A binder for this site on a copper(I)-binding protein from Devosia faced an awkward chemical problem. The strands and loops were rich in glycine and alanine, which offer little side chain to grip, with larger hydrophobic groups scattered among them and backbone polar groups available for hydrogen bonding.

Target sequence: MLRFSSLLAFPFFILATIDVGAESHAHGEHVASIGELVVLHAWTMPARAGEDAVVFFEVENGGEAVLLRGGESEAAATVDVVGASMAADGTRSYQPVGAYSIPGGTMAFDPGGLGLRLNDLHFDLVEGQEVHLHLLLGSGELEMSVEVQPAGATAHSHAGHSH

The starting design was a helical minibinder of 92 residues: EEKKLNLEAIQIEENQNKIHKKLEAYSEESGFNSRTIVAVILNKETKESEVEEYLDAQLKFIAIKFGLSEDKKEKLKKEILDIIKEIKKEEQ

Modelled complex:
């Protein structure tokens, strides 16, 4: 195995694996695919049992449009496709959108846009945890792992006006 | 079943695109997501009055961000509502 500073002998080093040294230990890509549809980097924020959480991810669709009908997860009572809505005072909420047709090409499900809402969580979602989500697609399903990200750097829920 | 769902996906995408083209200029520059607005207003479970109310709220936000006159905002709203009417006729 090679360190990045010792490159000379590498013609014979097979790495494996990975190797990789500077090899990233960051939360890497979660990649799930079915046919030409690829979903990457699924994540959500921490949340408590009884609350909702919204899942976000990137989509690469190499084929024709794919119908997203909703989702299922052991973590939640129900899962639905939602879209962000901005109130007049600038607060964000989420509205159900029903089925959504994912076009060919690349798009993101992100906090300002579309997401999968895990309704009425059965347990807390804690930073670093993984949660399973099944996307219900046309007649098939795509299972993916969702990473629970750290809470943001700001302390708005615990520090009041600290920002 | 799978073939019917594929045809439905194509039809829904076509309907989404008809409206998305009216809104796409405002999406990335304002943090405004036109695909989300389109998805909400085309949800079959949303009442017609709720569609208009939601669209009004979103177009008010766009008008503030982009400095649209009241006339331009109302024209855009009418164009989108007319497209929605045409989509619903075709579904009958």
């Amino acid at each position: 195995m090679l360190r990045f500073s010792s490159l000379l002998a590498f013609p014979f080093f097979i790495l494996a694996t990975i190797d990789v040294g500077a090899e990233s230990h960051a939360h890497g890509e979660h990649v799930a695919s079915i046919g030409e549809l690829v979903v990457l980097h699924a994540w959500t924020m921490p949340a408590r049992a009884g609350e909702d959480a919204v899942v976000f991810f990137e989509v690469e669709n190499g084929g024709e449009a794919v119908l997203l009908r909703g989702g299922e997860s052991e973590a939640a009572a129900t899962v639905d496709v939602v879209g962000a809505s901005m109130a007049a005072d600038g607060t964000r909420s989420y509205q159900p959108v029903g089925a959504y047709s994912i076009p060919g090409g690349t798009m993101a499900f992100d906090p300002g846009g579309l997401g999968l809402r895990l309704n009425d969580l059965h347990f807390d979602l804690v930073e670093g945890q993984e949660v399973h989500l099944h996307l219900l697609l046309g007649s098939g399903e795509l299972e993916m792992s969702v990473e629970v990200q750290p809470a943001g750097a700001t302390a708005h829920s615990h520090a009041g006006h600290s920002h | 079943e799978e073939k019917k769902l594929n045809l439905e996906a194509i039809q829904i995408e076509e309907n989404q695109n008809k409206i998305h083209k009216k809104l796409e200029a405002y999406s990335e520059e304002s943090g405004f997501n036109s695909r989300t607005i389109v998805a909400v207003i085309l949800n079959k479970e949303t009442k017609e009055s709720e569609v208009e109310e939601y669209l009004d709220a979103q177009l008010k936000f766009i008008a503030i961000k982009f400095g649209l006159s009241e006339d331009k905002k109302e024209k855009l709203k009418k164009e989108i509502l007319d497209i929605i009417k045409e989509i619903k006729k075709e579904e009958q």

All structures and outcomes here were computed, with a prediction rather than an assay deciding each comparison. Every mutant was made from the best binder so far, called the baseline, and compared with it.

## Mutant 1: positions 39 and 43

The first mutant combined p.Ala39Phe and p.Asn43Ile. Ala39, in the binder's second helix, had rested against target Val97 and Tyr100, while Asn43, in the following loop, touched target Val97 and hydrogen-bonded to the Pro96 backbone. The pair amounted to a large downgrade in predicted binding, and no reliable complex emerged. Crowding or the loss of a polar side chain could have been responsible.

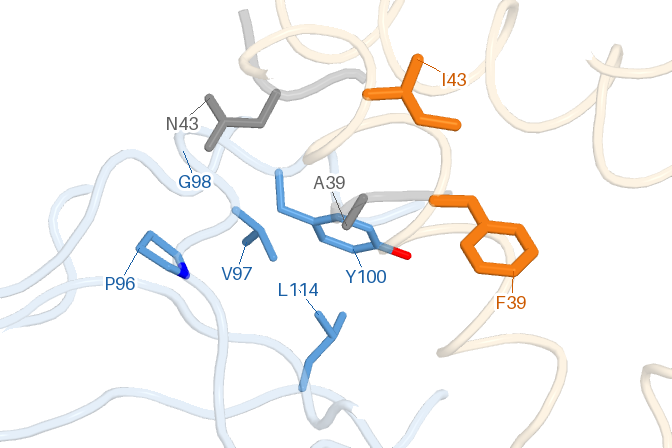
Substitutions p.Ala39Phe and p.Asn43Ile are overlaid on the baseline pose near target Pro96, Val97 and Tyr100, with old side chains gray, new ones orange and target residues blue. Each close-up shows one of several predicted models, with close polar atoms joined by dashes; the text goes by what most predictions agree on, which may be fewer bonds.

## Mutant 2: position 9

Before p.Ala9Val, this first-helix alanine had nestled against target Ala65, Val66 and Leu67, its backbone hydrogen-bonding to Ser101. The substitution left a much weaker predicted binder, with no dependable placement. Valine branches close to the backbone, which may have suited neither the helix nor this close approach.

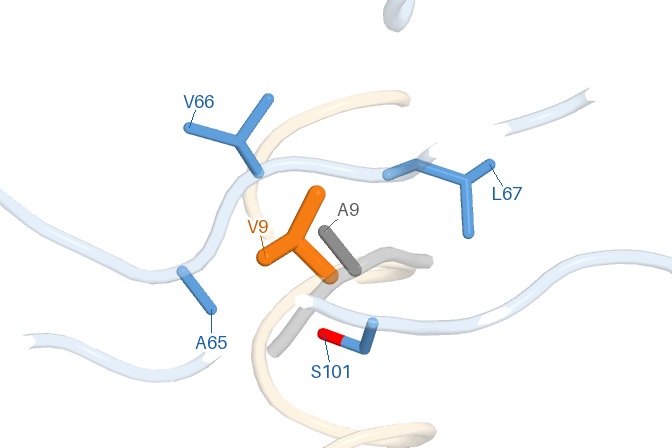
Substitution p.Ala9Val is overlaid on the baseline pose beside target Ala65, Val66, Leu67 and Ser101.

## Mutant 3: positions 9 and 39

Substitutions p.Ala9Gly and p.Ala39Phe replaced the alanines facing target Ala65 to Leu67 and target Val97 and Tyr100, respectively. The model estimated sharply diminished binding and could not settle on a pose. Glycine removed a packing methyl group and phenylalanine added bulk; either might have hurt.

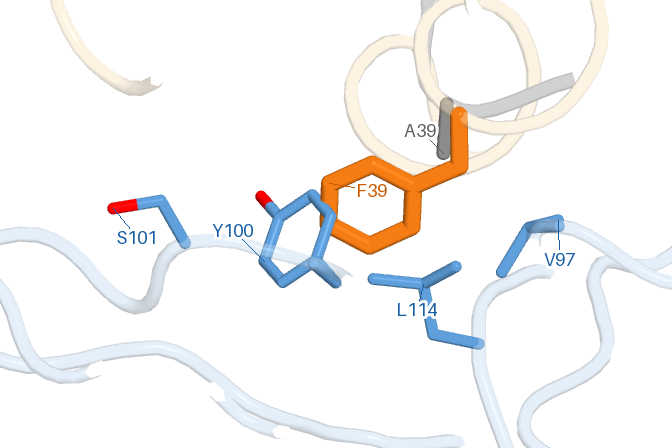
Substitution p.Ala39Phe is overlaid on the baseline pose near target Val97, Tyr100 and Leu114.

## Mutant 4: positions 16 and 43

Next came p.Gln16Tyr and p.Asn43Leu. Gln16, in the first helix, had touched target Tyr100 and hydrogen-bonded to the Ser101 backbone, much as Asn43 did to target Pro96. On this prediction, binding would be far weaker. The pose was uncertain, plausibly because two amides that paired with the target's backbone were removed together.

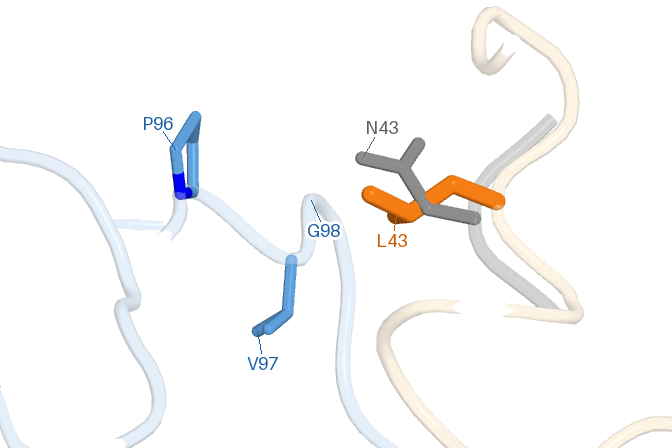
Substitution p.Asn43Leu is shown with target Pro96, Val97 and Gly98.

## Mutant 5: positions 8 and 39

This mutant carried p.Glu8Lys, at a first-helix residue lying against target Leu67, and p.Ala39Met, opposite target Val97 and Tyr100. Together they were a severe predicted downgrade, again without a trustworthy complex. The charge reversal could not be separated from the added bulk.

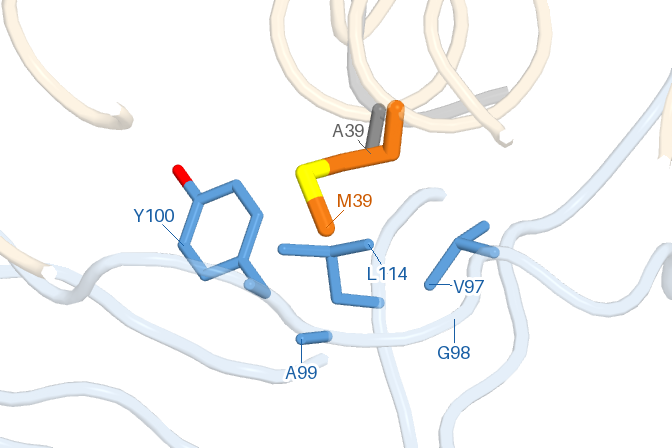
Substitution p.Ala39Met is overlaid on the baseline pose near target Val97, Tyr100 and Leu114.

## Mutant 6: positions 2 and 8

Substitutions p.Glu2Asp and p.Glu8Arg altered the first helix, where Glu2 had grazed target Ser139 and Glu8 had met Leu67. They left the design a weaker binder in the model. Asp2 gained a hydrogen bond to target Ser139 and Arg8 still reached Leu67, so the contacts did not explain the decline.

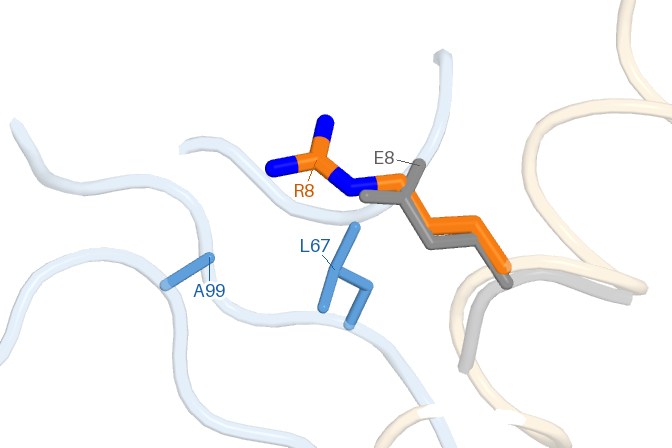
Substitution p.Glu8Arg is shown with target Leu67 and Ala99.

## Mutant 7: positions 5 and 35

Here p.Leu5Tyr accompanied p.Arg35Gly. Leu5 had covered target Gly138 and Ser139, while Arg35, in the second helix, only brushed target Tyr100, Pro103 and Met107. The model estimated little change in binding. Tyr5 additionally reached target Arg69 and Gly35 made no lasting contact. Elsewhere, binder Tyr54 met target Gln95 while binder Glu13 and Gln16 lost packing, so gains and losses may have cancelled.

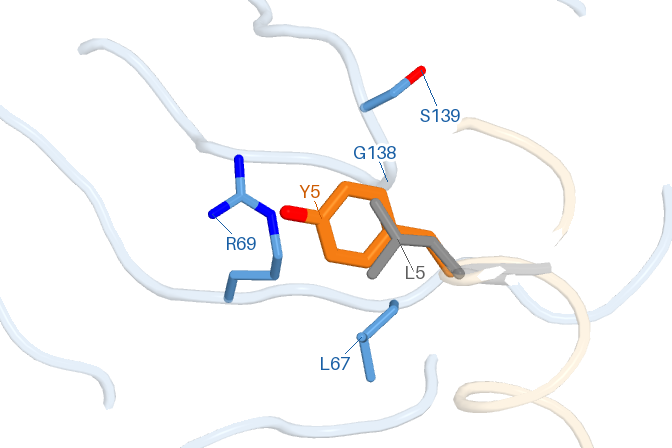
Substitution p.Leu5Tyr is shown with target Leu67, Arg69, Gly138 and Ser139.

## Mutant 8: positions 5 and 9

Substitutions p.Leu5Lys and p.Ala9Arg placed positive charges opposite target Gly138 and Ser139 and target Ala65 to Leu67, respectively. The prediction was for weaker binding. Arg9 formed a salt bridge with target Glu64 and a hydrogen bond to the Ala65 backbone, but Lys5 scarcely reached Gly138, and binder residues 8, 12 and 13 lost packing. The new polar contacts apparently did not repay a looser helix fit.

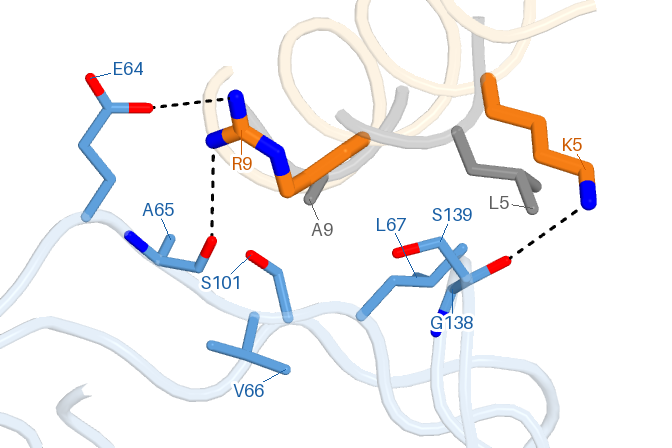
Substitutions p.Ala9Arg and p.Leu5Lys are shown with target Glu64 to Leu67, Gly138 and Ser139.

## Mutant 9: position 13

Substitution p.Glu13Gln removed the charge from a first-helix residue touching target Ala65 and Pro103. It was essentially neutral for predicted binding. Glutamine kept both contacts, suggesting that the charge mattered little beside these nonpolar residues.

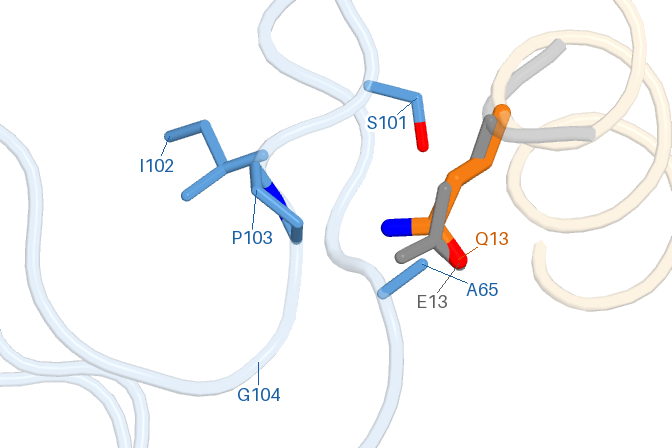
Substitution p.Glu13Gln is shown with target Ala65, Ser101 and Pro103.

## Mutant 10: positions 33 and 57

This mutant joined p.Asn33Asp, at a loop residue resting on target Gly113, with p.Ala57Glu, at a third-helix position without steady target contact. The pair left a stronger predicted binder and became the baseline. Asp33 added a backbone-to-backbone hydrogen bond with target Gly112, and Glu57 skimmed Met86. Binder Phe32 packed against target Met86, while binder Thr36 and Gln58 hydrogen-bonded to the target backbone at Gly113 and Met86, respectively. Better seating seemed likely, though neither substitution could be credited alone.

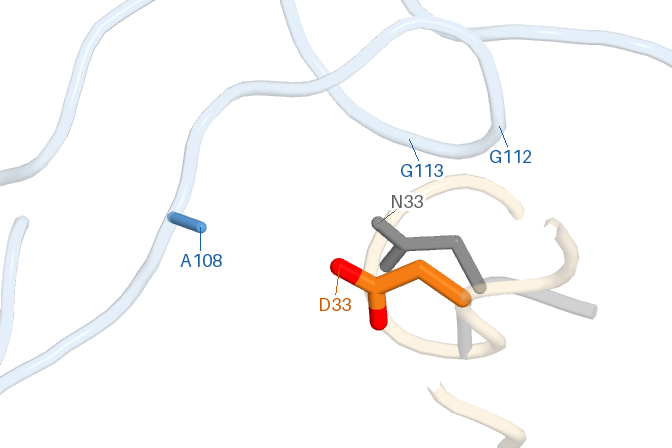
Substitution p.Asn33Asp is shown near target Gly112 and Gly113, with the old binder overlaid on the new pose.

## Mutant 11: positions 13 and 50

Substitution p.Glu13Ser shortened the side chain facing target Ala65 and Pro103, and p.Glu50Ile changed a third-helix residue with no regular target partner. Estimated binding stayed about the same. Ser13 only grazed target Ala65 and Ser101, and Ile50 stayed clear. Binder residues 32, 33 and 36 lost their recently gained contacts, suggesting that these were not individually essential.

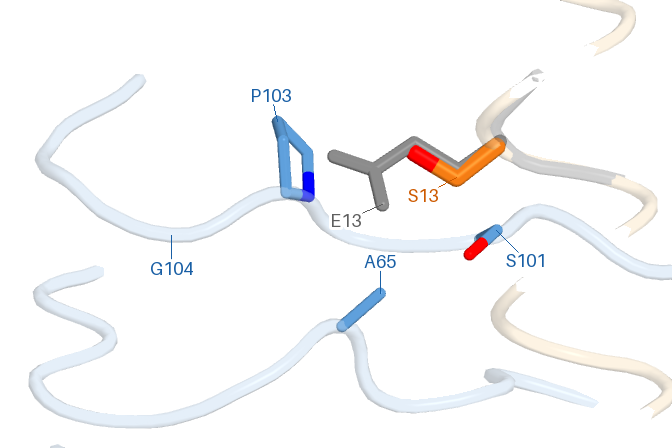
Substitution p.Glu13Ser is shown with target Ala65, Ser101 and Pro103.

## Mutant 12: position 43

Substitution p.Asn43Trp alone replaced the amide that had touched target Val97 and bonded to the Pro96 backbone. On this prediction, binding would weaken. Tryptophan lay against target Val97 and Gly98 without that hydrogen bond. As with the isoleucine and leucine mutants, hydrophobic surface seemed a poor exchange for a small polar group.

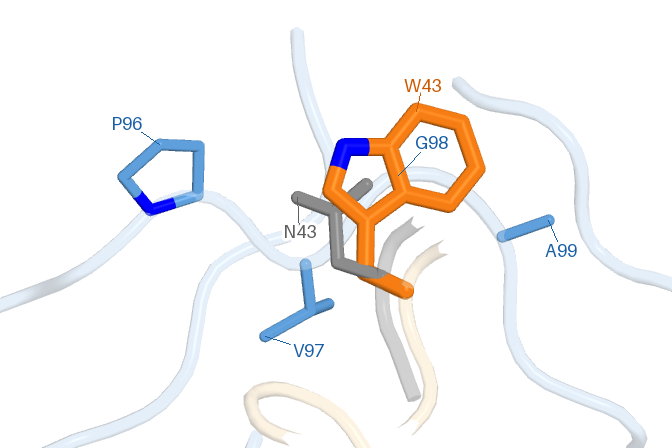
Substitution p.Asn43Trp is shown with target Pro96, Val97 and Gly98.

## Mutant 13: positions 9 and 39

Substitutions p.Ala9Tyr and p.Ala39Leu enlarged the alanines beside target Ala65, Leu67 and Ser101 and target Val97 and Tyr100, respectively. The combination was a predicted downgrade. Leu39 additionally reached target Leu114, and new hydrogen bonds formed to target Ala84 and Ser85. However, Tyr9 lacked the backbone bond to target Ser101, and binder residues 8, 12 and 13 lost packing, as in the Arg9 mutant. Bulk probably displaced the first helix.

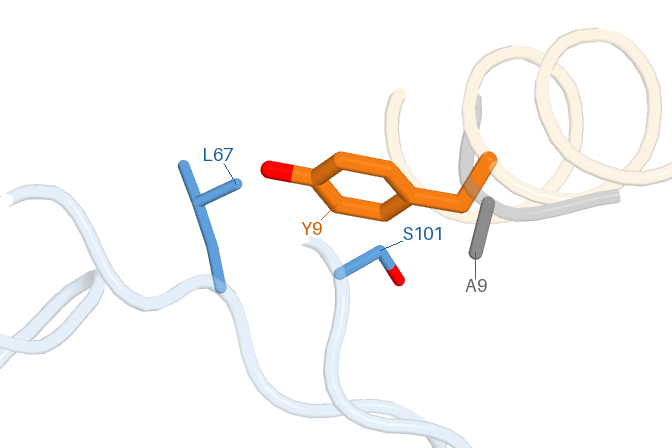
Substitution p.Ala9Tyr is shown near target Leu67 and Ser101, with the old binder overlaid on the new pose.

## Mutant 14: position 13

Substitution p.Glu13Ala trimmed the side chain against target Ala65 and Pro103 to a methyl group. It produced a stronger binder in the model and was carried forward. Ala13 made only glancing contact with target Ala65 and Ser101. Binder Arg35 gained packing on target Tyr100 and binder Tyr54 bonded to Ser85, while binder residues 8, 33 and 36 lost contacts. Since the glutamine and serine mutants had been neutral, alanine's preference for helices was a likelier explanation than charge or size alone.

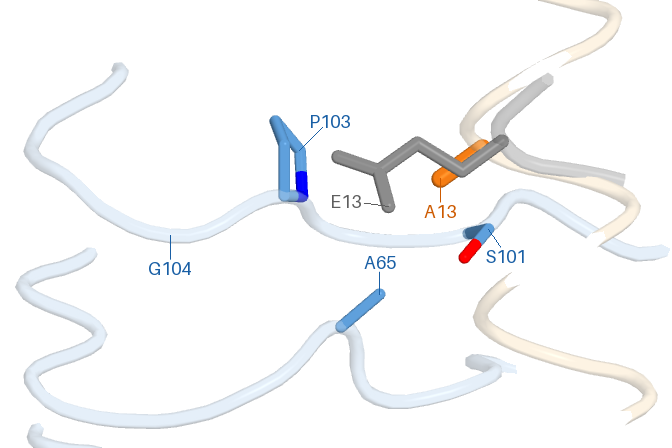
Substitution p.Glu13Ala is shown with target Ala65, Ser101 and Pro103.

## Mutant 15: positions 29 and 36

Substitution p.Glu29Asp changed a loop residue without steady target contact, and p.Thr36Gly removed a second-helix side chain resting on target Gly83 and Ala84. The model estimated greatly boosted binding, making this the baseline. Asp29 stayed clear, while Gly36 lightly touched target Gly83, Ala84, Gly113 and Leu114. Binder Asp33 and Asn43 regained their hydrogen bonds to the target backbone at Gly112 and Pro96, although Asp33 neared the like-charged target Asp110 and binder Arg35 and Tyr54 lost some packing. Glycine may have let the backbones settle together, but its effect was not isolated.

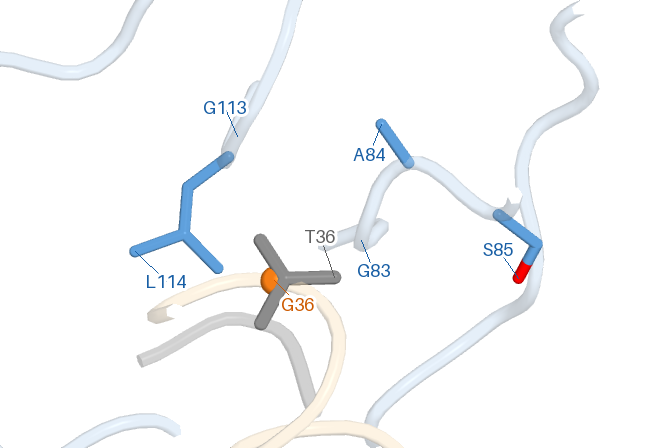
Substitution p.Thr36Gly is shown with target Gly83, Ala84, Gly113 and Leu114.

## Mutant 16: positions 12 and 35

Two conservative substitutions, p.Ile12Leu and p.Arg35Lys, replaced residues that had packed against target Ser101 and brushed target Tyr100, Met107 and Leu114, respectively. Predicted binding would be little different, so the baseline stood. Leu12 added target Tyr100, Lys35 lay against Met107 and Leu114, and binder Glu8 returned to target Leu67. These extra contacts apparently added little.

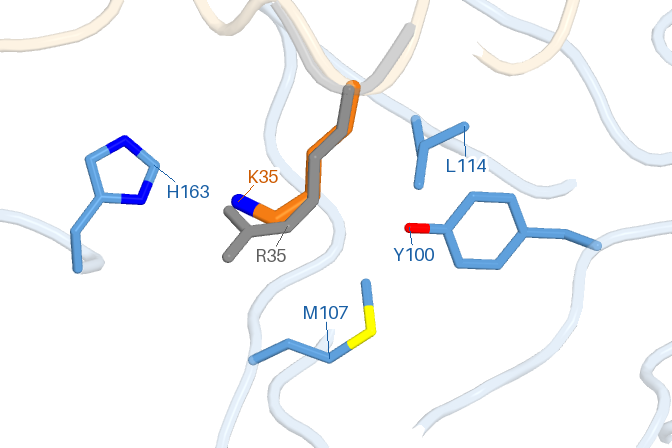
Substitution p.Arg35Lys is shown with target Tyr100, Met107 and Leu114.

## What the predictions favored

The best design was mutant 15, carrying p.Glu13Ala, p.Glu29Asp, p.Asn33Asp, p.Thr36Gly and p.Ala57Glu. Its modelled interface was confident, and its predicted binding far exceeded that of the starting design.

Final sequence: EEKKLNLEAIQIAENQNKIHKKLEAYSEDSGFDSRGIVAVILNKETKESEVEEYLDEQLKFIAIKFGLSEDKKEKLKKEILDIIKEIKKEEQ

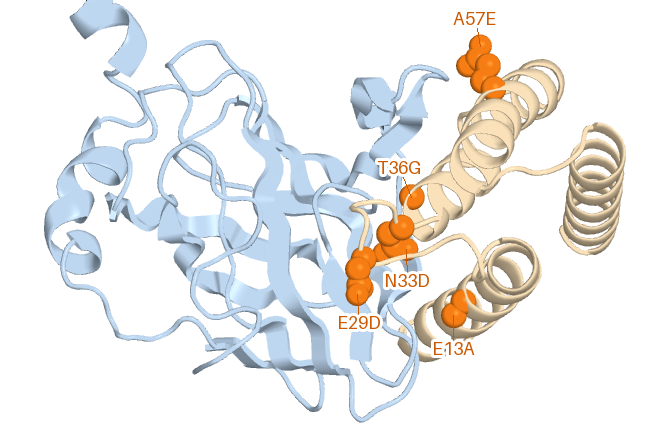
The whole final complex is shown with the target pale blue, the binder pale orange and side chains differing from the start as orange spheres.

The predictions favored small binder side chains at the close approaches: Ala9 against target Ala65 to Leu67, Ala13 nearby, and, with less certainty because they were never changed alone, Ala39 against target Val97 and Tyr100 and Gly36 over target Gly83 and Ala84. Polar anchors faced the target's backbone, with binder Gln16 bonding to Ser101, Asn43 to Pro96, Gln58 to Met86 and the Asp33 backbone to Gly112. Hydrophobic packing came from binder Ile12 or Leu12 at target Ser101 and from the unvaried Val40, Tyr54, Phe32 and Phe61, the last two meeting target Met86.

Binder position 35 appeared tolerant. The predictions argued against replacing Ala9, enlarging Ala39 or making position 43 hydrophobic, and more tentatively against positive charge at position 8. Overall, they favored a close fit with backbone hydrogen bonds over added bulk.